A phenylalanine on one helix of our target, a nucleotidyltransferase from the bacterial candidate phyla, offers a flat, oily surface amid charged neighbours. The starting binder, a 117-residue nanobody, reaches it with CDR1 and CDR3, while CDR2 and the framework cover nearby ground.

Target: MNNALESITDDFNKALNRLSEALELAPTRIHKDATIQRFEFCFELSWKTIKLFLNNQGIECKSPRDCFRRAADYGLIDNPARWFDFLDARNLIAHTYNIKTADKIYKKAAIFRKNAQKLLNELKEQ

Starting nanobody: EVQLVESGGGLVQPGGSLRLSCVGSGRTSDIFIMGWYRQAPGQEPEFLARISDNGRTNYADSVKGRFTISRDLAKSTVYLQMDYLKPEDTAVYYCNAFVPSEDEDAWGQGTQVTVSS

The predicted pose of the binder on its target:
């Protein structure tokens, strides 16, 4: 139980490092695509880590939106609306992917990284 | 640590179809996403499609509806079915694998697809 949460939190930390590294590369098309891929992976880990943490506290959430709302109620994140924006960005990739949407998501990925780092730090303090 | 080998490229007439394969070897159990890119001469590489370990797919708008990605997890193989091919699809096609624990993605050597009358 504690081992499972520690394991997924460590995976989240490693994934966030990979996203950070991609964001530091020159913004070529291939590097932007890699950043977006890492954003998607980190996004999935973020809400799944929240889900496991809250479940250990007796709180169930069944979707990313629900998990972010409950995380805010619990105090893990400050502003669930920003996390809803990240969810919208992840969903946009599933419906359309071109140079304009890739550039938009790339910029969102930079903002996501900072917010995900704050979440990770909060989770480690628990 | 992961090696990828593409196959299935070749010459095809406009309107035709090809199926590309990419076989992974090595430590393939850690692969999270496999996908396809292409590069035409003088152009930047272009993302086409990817598939995650849970079957979730993403497609570039330029190929949505014509290309289909699929995966055989038991064999660490990914496929790209390309239908209604156009001369603009002429390029070298590369397979890619993202392994979260590794610093760099794995890339294949590429396979040439030529769409010409």
């Amino acid at each position: 139980m504690n081992n499972a949460l520690e394991s997924i939190t460590d995976d989240f930390n490693k994934a966030l490092n990979r996203l950070s590294e991609a964001l530091e590369l020159a913004p070529t098309r291939i590097h932007k695509d890699a950043t977006i891929q890492r954003f998607e992976f980190c996004f999935e880990l973020s809400w799944k880590t929240i889900k496991l943490f809250l479940n250990n506290q007796g709180i169930e959430c069944k979707s990313p939106r629900d998990c972010f709302r409950r995380a805010a109620d619990y105090g893990l994140i400050d502003n669930p609306a920003r996390w809803f924006d990240f969810l919208d960005a992840r969903n946009l990739i599933a419906h359309t992917y071109n140079i304009k949407t890739a550039d938009k998501i790339y910029k969102k990925a930079a903002i996501f990284r900072k917010n995900a780092q704050k979440l990770l730090n909060e989770l480690k303090e628990q | 640590e992961v090696q990828l080998v593409e196959s299935g490229g070749g010459l095809v007439q406009p309107g035709g179809s090809l199926r590309l394969s990419c076989v992974g070897s090595g430590r393939t159990s850690d692969i999270f996403i496999m996908g396809w890119y292409r590069q035409a001469p003088g152009q930047e590489p272009e993302f086409l499609a990817r598939i995650s370990d849970n079957g979730r797919t993403n497609y570039a708008d330029s190929v949505k509806g014509r290309f289909t990605i699929s995966r055989d997890l038991a064999k660490s193989t990914v496929y790209l079915q390309m239908d209604y091919l156009k001369p603009e699809d002429t390029a070298v096609y590369y397979c890619n694998a993202f392994v979260p624990s590794e610093d760099e993605d794995a890339w294949g050597q590429g396979t040439q697809v030529t769409v010409s009358s």

All structures and binding outcomes here are computed, and none has been tested by experiment. Numbering runs sequentially along each chain, without an antibody scheme. Each candidate makes one nanobody substitution in the best design so far and is compared with that design.

## Candidate 1: R50Y

Q: Is R50Y expected to keep, gain or lose binding?

A: It is likely to lose a great deal. R50, in CDR2, forms a salt bridge with the target's E40. Neutral tyrosine cannot supply that charge, and the variant has no reliable docked position. R50 stays.

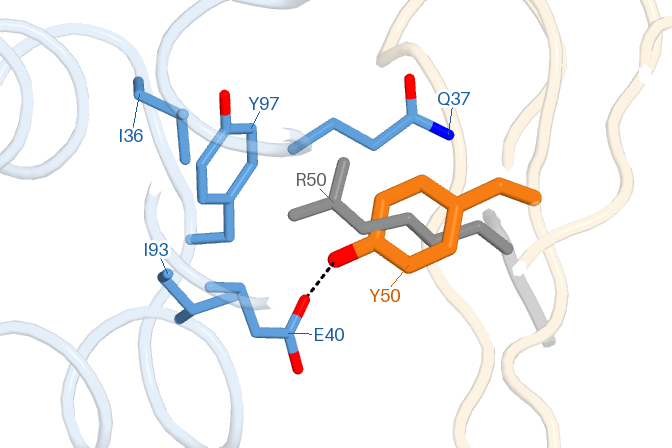
R50Y near target Q37, E40 and I93, with the old side chain gray, the new one orange and target residues blue. The close-ups each come from a single predicted structure, whose polar contacts are dashed; the text counts only contacts that most of the models share.

## Candidate 2: P100F

Q: Is P100F likely to strengthen binding?

A: Yes, likely. In CDR3, P100 touches the target's F41 and makes a backbone hydrogen bond to its R18. Phenylalanine keeps both and reaches target D11, K14 and A15, probably burying more surface. P100F is carried forward.

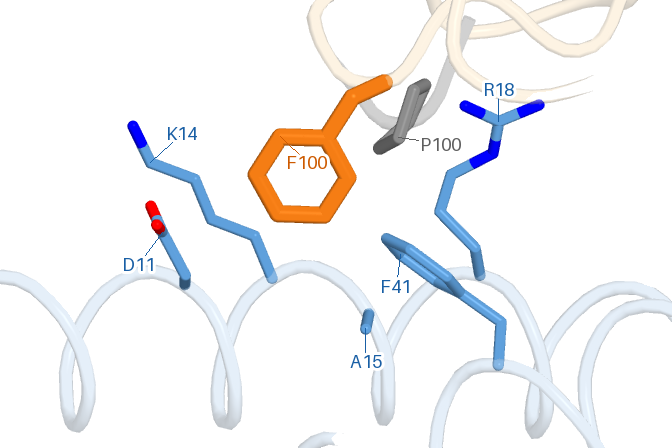
P100F beside target D11, K14, A15, R18 and F41.

## Candidate 3: D53W

Q: Does D53W retain less predicted affinity than the best design so far?

A: Yes, far less. D53, in CDR2, has no consistent target contact, yet tryptophan leaves the binding mode uncertain. The contacts don't explain why, and D53 remains.

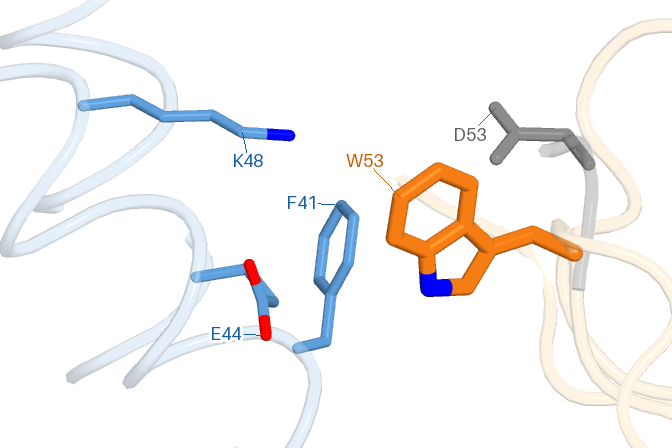
D53W with target F41, E44 and K48.

## Candidate 4: I33L

Q: Is I33L likely to harm binding?

A: Yes, likely very harmful. I33, in CDR1, rests against the target's Q37. Leucine is the same size but branches farther from the backbone, and no dependable complex emerges. Shape may matter here, so we keep isoleucine.

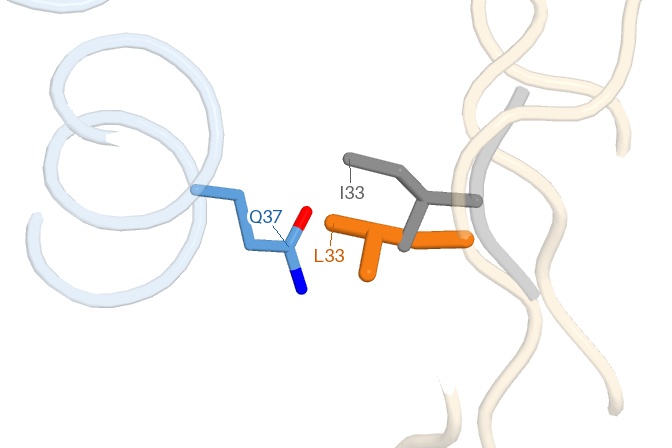
I33L beside target Q37.

## Candidate 5: F98Y

Q: Is predicted binding impaired by F98Y?

A: Yes, severely. F98, in CDR3, nestles among target R18, Q37, R38 and F41. Tyrosine loses the R18 contact. Elsewhere, the nanobody's F47 leaves target D33, and its D103 approaches the like-charged target E21. The added hydroxyl may disturb a close fit, and F98 stays.

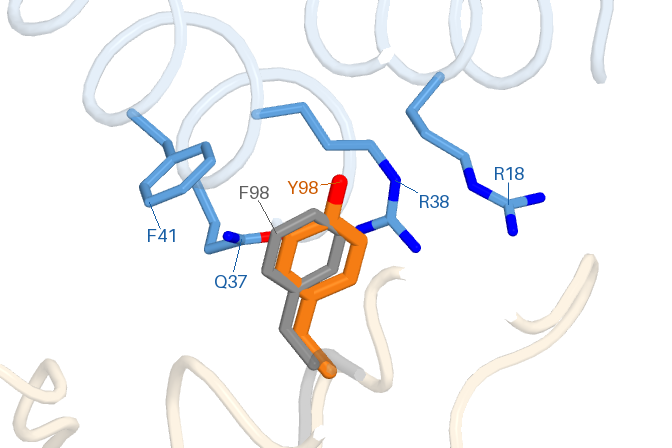
F98Y among target R18, Q37, R38 and F41.

## Candidate 6: R50K

Q: Would R50K make a stronger or weaker binder?

A: Much weaker, by prediction. R50 now lies against target Q37 as well as pairing with E40. Lysine keeps the charge, but its variant cannot be placed with confidence. Arginine's longer reach and flat, hydrogen-bonding tip may be needed, and we retain it.

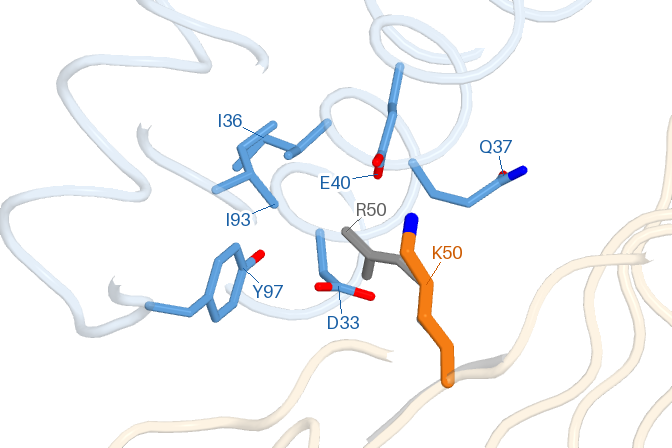
R50K laid onto the earlier design's pose, near target D33, Q37 and E40.

## Candidate 7: R50W

Q: Should we expect R50W to keep, gain or lose binding?

A: Expect a large loss. Tryptophan offers a broad ring in place of arginine's contacts with target Q37 and E40, and docking is again uncertain. Apparently neither bulk nor charge alone replaces R50, which stays.

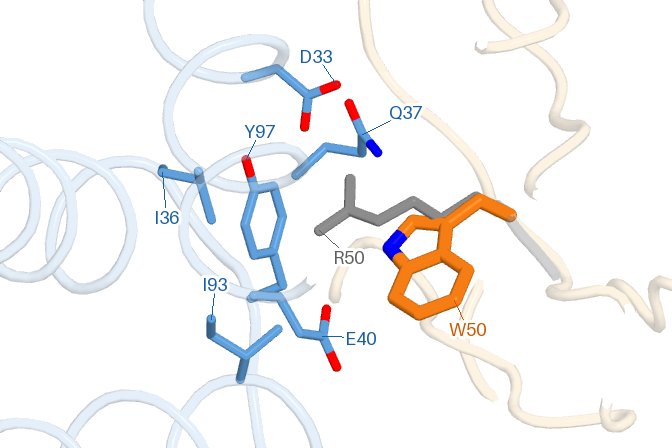
R50W laid onto the earlier design's pose, near target Q37, E40 and Y97.

## Candidate 8: F98L

Q: Is F98L likely to strengthen binding?

A: No, it probably weakens it greatly. Leucine is hydrophobic but lacks the ring that sits among target R18, Q37, R38 and F41, and no convincing arrangement is found. It may underfill the space, so F98 remains.

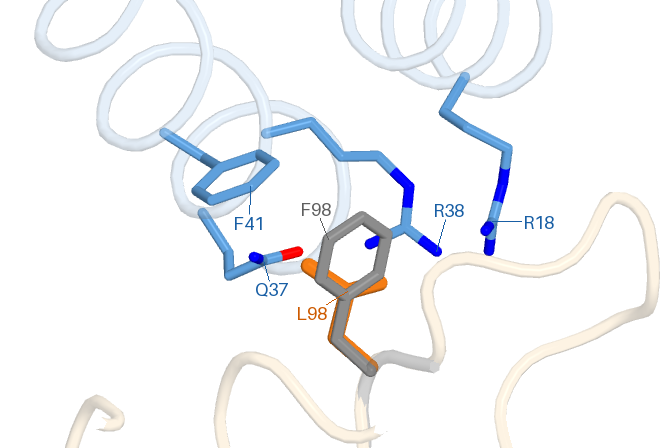
F98L laid onto the earlier design's pose, among target R18, Q37, R38 and F41.

## Candidate 9: F100L

Q: Does F100L retain less predicted affinity?

A: No, it holds far more. Leucine still touches target D11, K14, A15 and F41, although the backbone hydrogen bond to R18 goes, as does the nanobody N58's packing against target I93. The contacts don't explain the gain; perhaps a smaller, branched side chain fits more comfortably. L100 is carried forward.

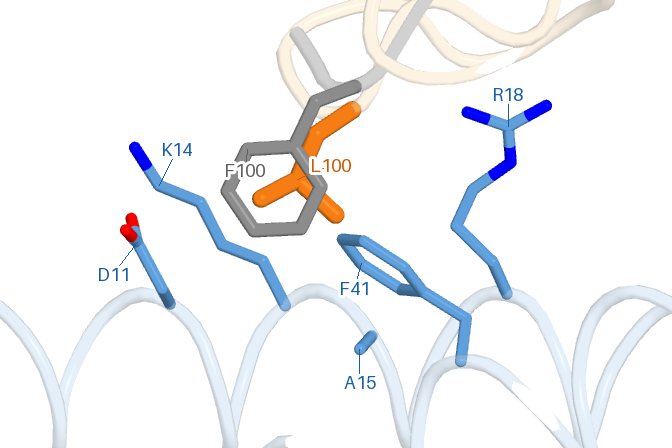
F100L beside target D11, K14, A15, R18 and F41.

## Candidate 10: D53W

Q: With L100 in place, is D53W likely to be harmful?

A: Yes, likely very harmful. D53 still has no steady partner, and tryptophan again leaves the complex unresolved. An effect on CDR2's shape is possible but unproven. We keep D53.

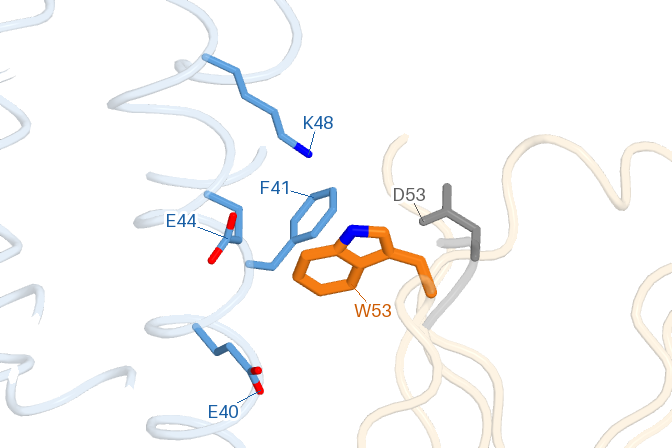
D53W with target E40, F41, E44 and K48.

## Candidate 11: N58I

Q: Is predicted binding impaired by N58I?

A: Not at all; it's enhanced. N58, in CDR2, hydrogen-bonds to the backbone of target I93. Isoleucine trades that bond for side-chain contact with target E40, I93, A94 and Y97. This largely nonpolar patch seems to favor a hydrophobic partner, and I58 joins the design.

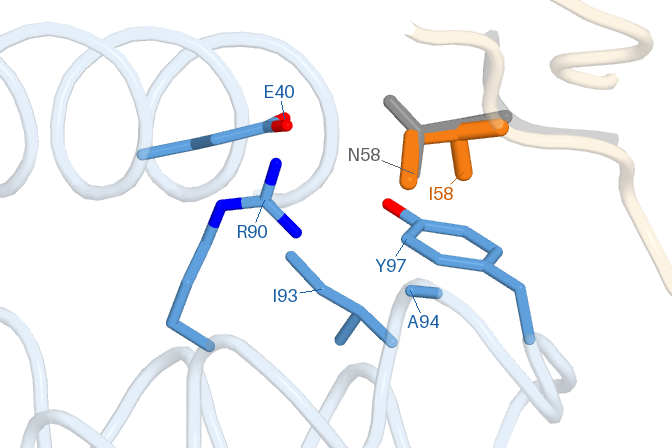
N58I among target E40, I93, A94 and Y97.

## Candidate 12: F32V

Q: Would you call F32V a stronger or weaker binder?

A: Weaker, as modelled. CDR1's F32 leans on the target's F41. Valine still touches that ring but presumably covers less of it, so F32 stays.

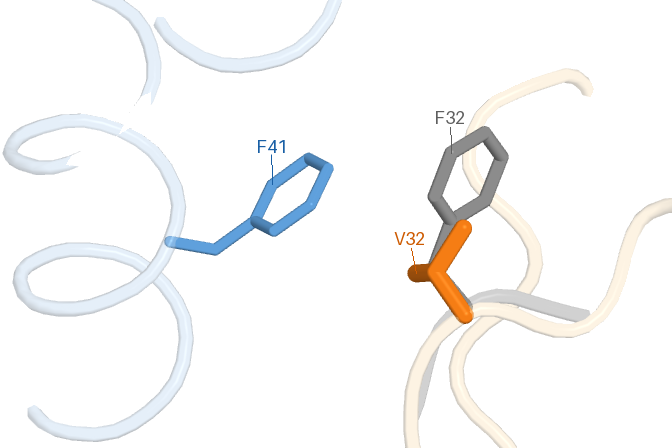
F32V beside target F41.

## Candidate 13: Y59V

Q: Is Y59V expected to keep, gain or lose binding?

A: It is likely to keep it. Tyrosine and valine at this CDR2 position both only graze the target's Y97, so there seems little to gain or lose. The design retains Y59.

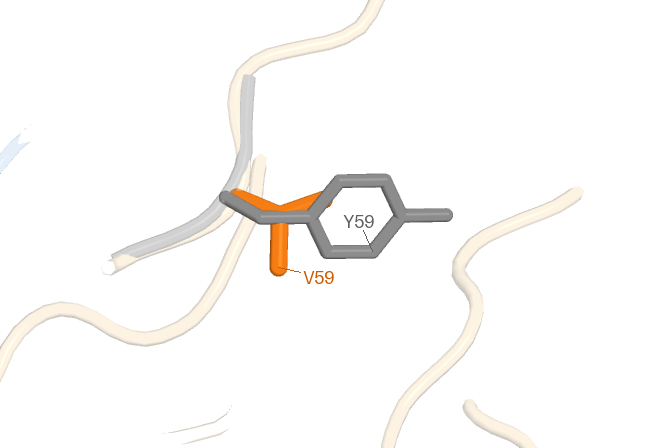
Y59V, with no target residue close enough to draw.

## Candidate 14: I58H

Q: Is I58H likely to strengthen binding?

A: No, it probably weakens it sharply. Histidine keeps contact with target E40, I93 and A94 and adds a hydrogen bond to E40, but loses Y97. The nanobody's R56 also loses its salt bridge to E40 and its contact with target R90. The new bond seems a poor trade, and I58 stays.

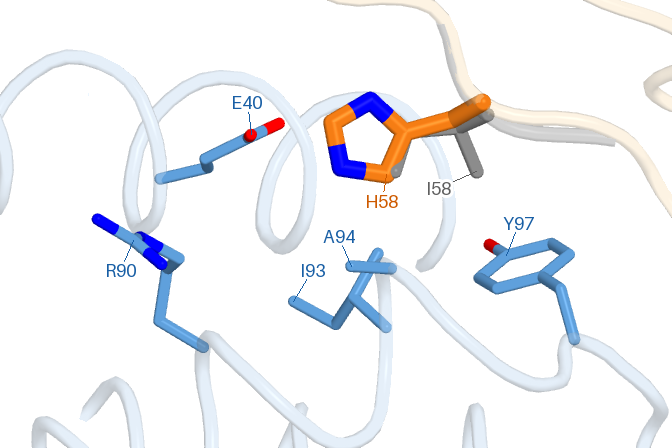
I58H near target E40, R90, I93, A94 and Y97.

## Candidate 15: I58Y

Q: Does I58Y retain less predicted affinity?

A: Yes, far less. Like histidine, tyrosine hydrogen-bonds to target E40 and loses target Y97. This time the nanobody's R50 gives up its E40 salt bridge, while R56 again leaves target R90. Both polar rings may compete with the arginines for E40, so isoleucine remains.

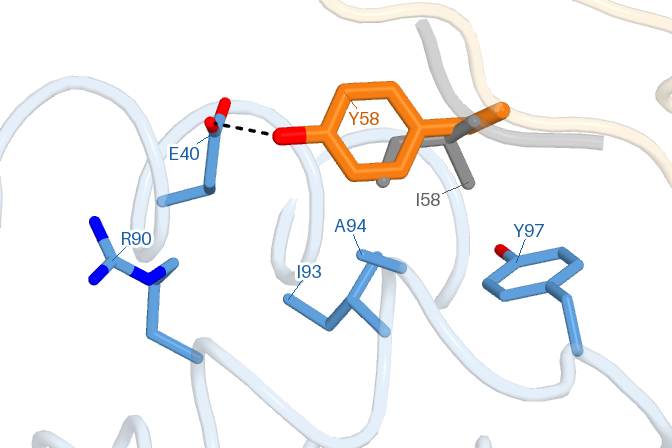
I58Y near target E40, R90, I93, A94 and Y97.

## Candidate 16: L100D

Q: Is L100D likely to harm binding?

A: Yes, likely very harmful. Leucine's contacts with target D11, K14, A15 and F41 vanish, and the nanobody docks differently, with D100 forming a salt bridge to target R82. A negative charge probably sits badly against the original nonpolar surface and nearby D11. L100 stays.

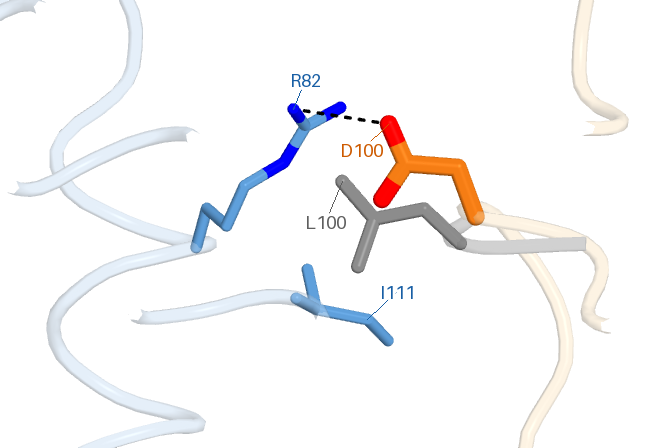
L100D with the old binder laid onto the new pose, near target R82 and I111.

## Candidate 17: V99E

Q: Is predicted binding impaired by V99E?

A: Yes, impaired. Both valine and glutamate hydrogen-bond to target R18 through the CDR3 backbone, and the new charge gains no salt bridge. The unchanged contact leaves the loss unexplained. We keep V99.

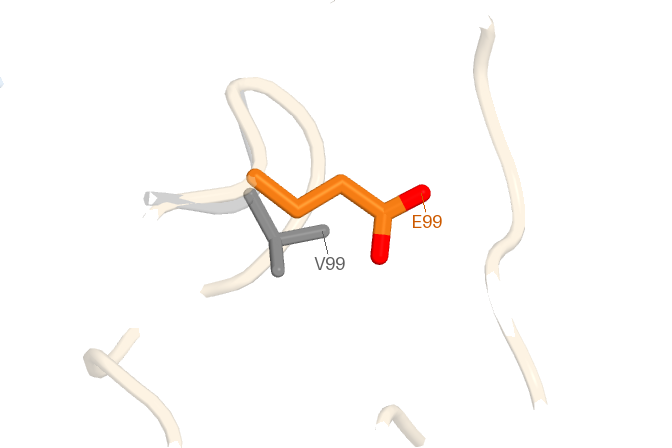
V99E, with no target residue close enough to draw.

## Candidate 18: F98Y

Q: With I58 and L100 present, would F98Y make a stronger or weaker binder?

A: Much weaker, by prediction. Tyrosine keeps contact with target R18, Q37, R38 and F41, and L100 gains a backbone hydrogen bond to R18. However, the nanobody's F47 again leaves target D33, and its D61 stops resting against target Y97. The hydroxyl may nudge the whole binder, and F98 stays.

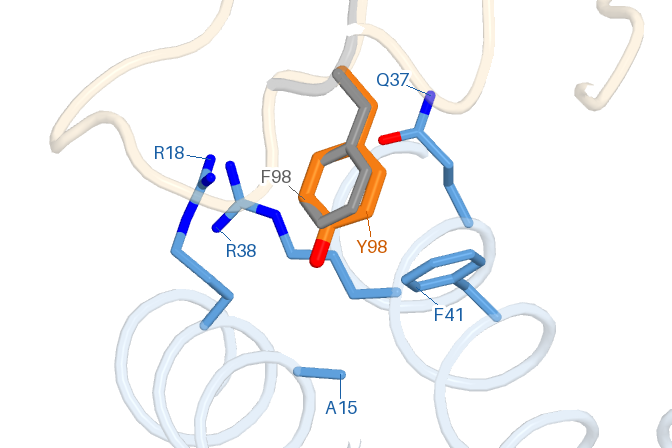
F98Y among target A15, R18, Q37, R38 and F41.

## What this target wants

The best design overall is candidate 11, N58I+P100L relative to the start. Its modelled interface is confident, and its predicted binding is far better than the starting nanobody's.

Final nanobody: EVQLVESGGGLVQPGGSLRLSCVGSGRTSDIFIMGWYRQAPGQEPEFLARISDNGRTIYADSVKGRFTISRDLAKSTVYLQMDYLKPEDTAVYYCNAFVLSEDEDAWGQGTQVTVSS

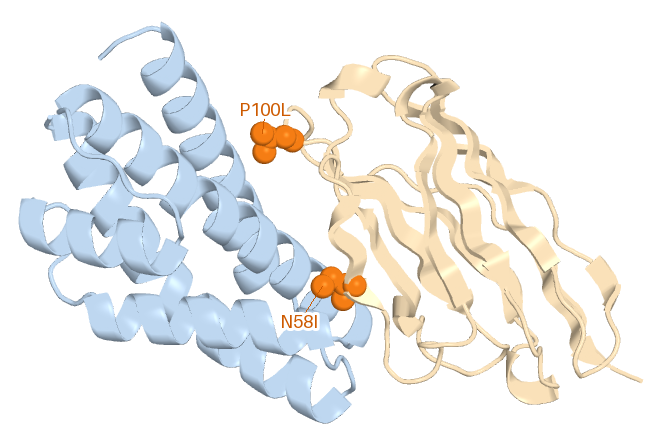
The final complex, with the target pale blue, the binder pale orange and the side chains that differ from the start as orange spheres.

The predictions favor closely fitted hydrophobic side chains around the target's F41: phenylalanine at nanobody positions 32 and 98, isoleucine at 33 and leucine at 100. Beside target E40, they favor arginine at 50 and isoleucine at 58, which covers target I93, A94 and Y97 while leaving the salt bridges intact.

Other modelled contacts go untested by substitution. The nanobody's R56 pairs with target E40 and E44, and its D105 with R18 and R38. Its D61 hydrogen-bonds to the target's T96–N98 loop, while its Y37, P45 and W107 surround target I30.

The predictions disfavor polar rings at 58, acidic residues at 99 and 100, and tryptophan at 53. Even conservative substitutions at 33, 50 and 98 fare badly, whereas the peripheral position 59 tolerates valine.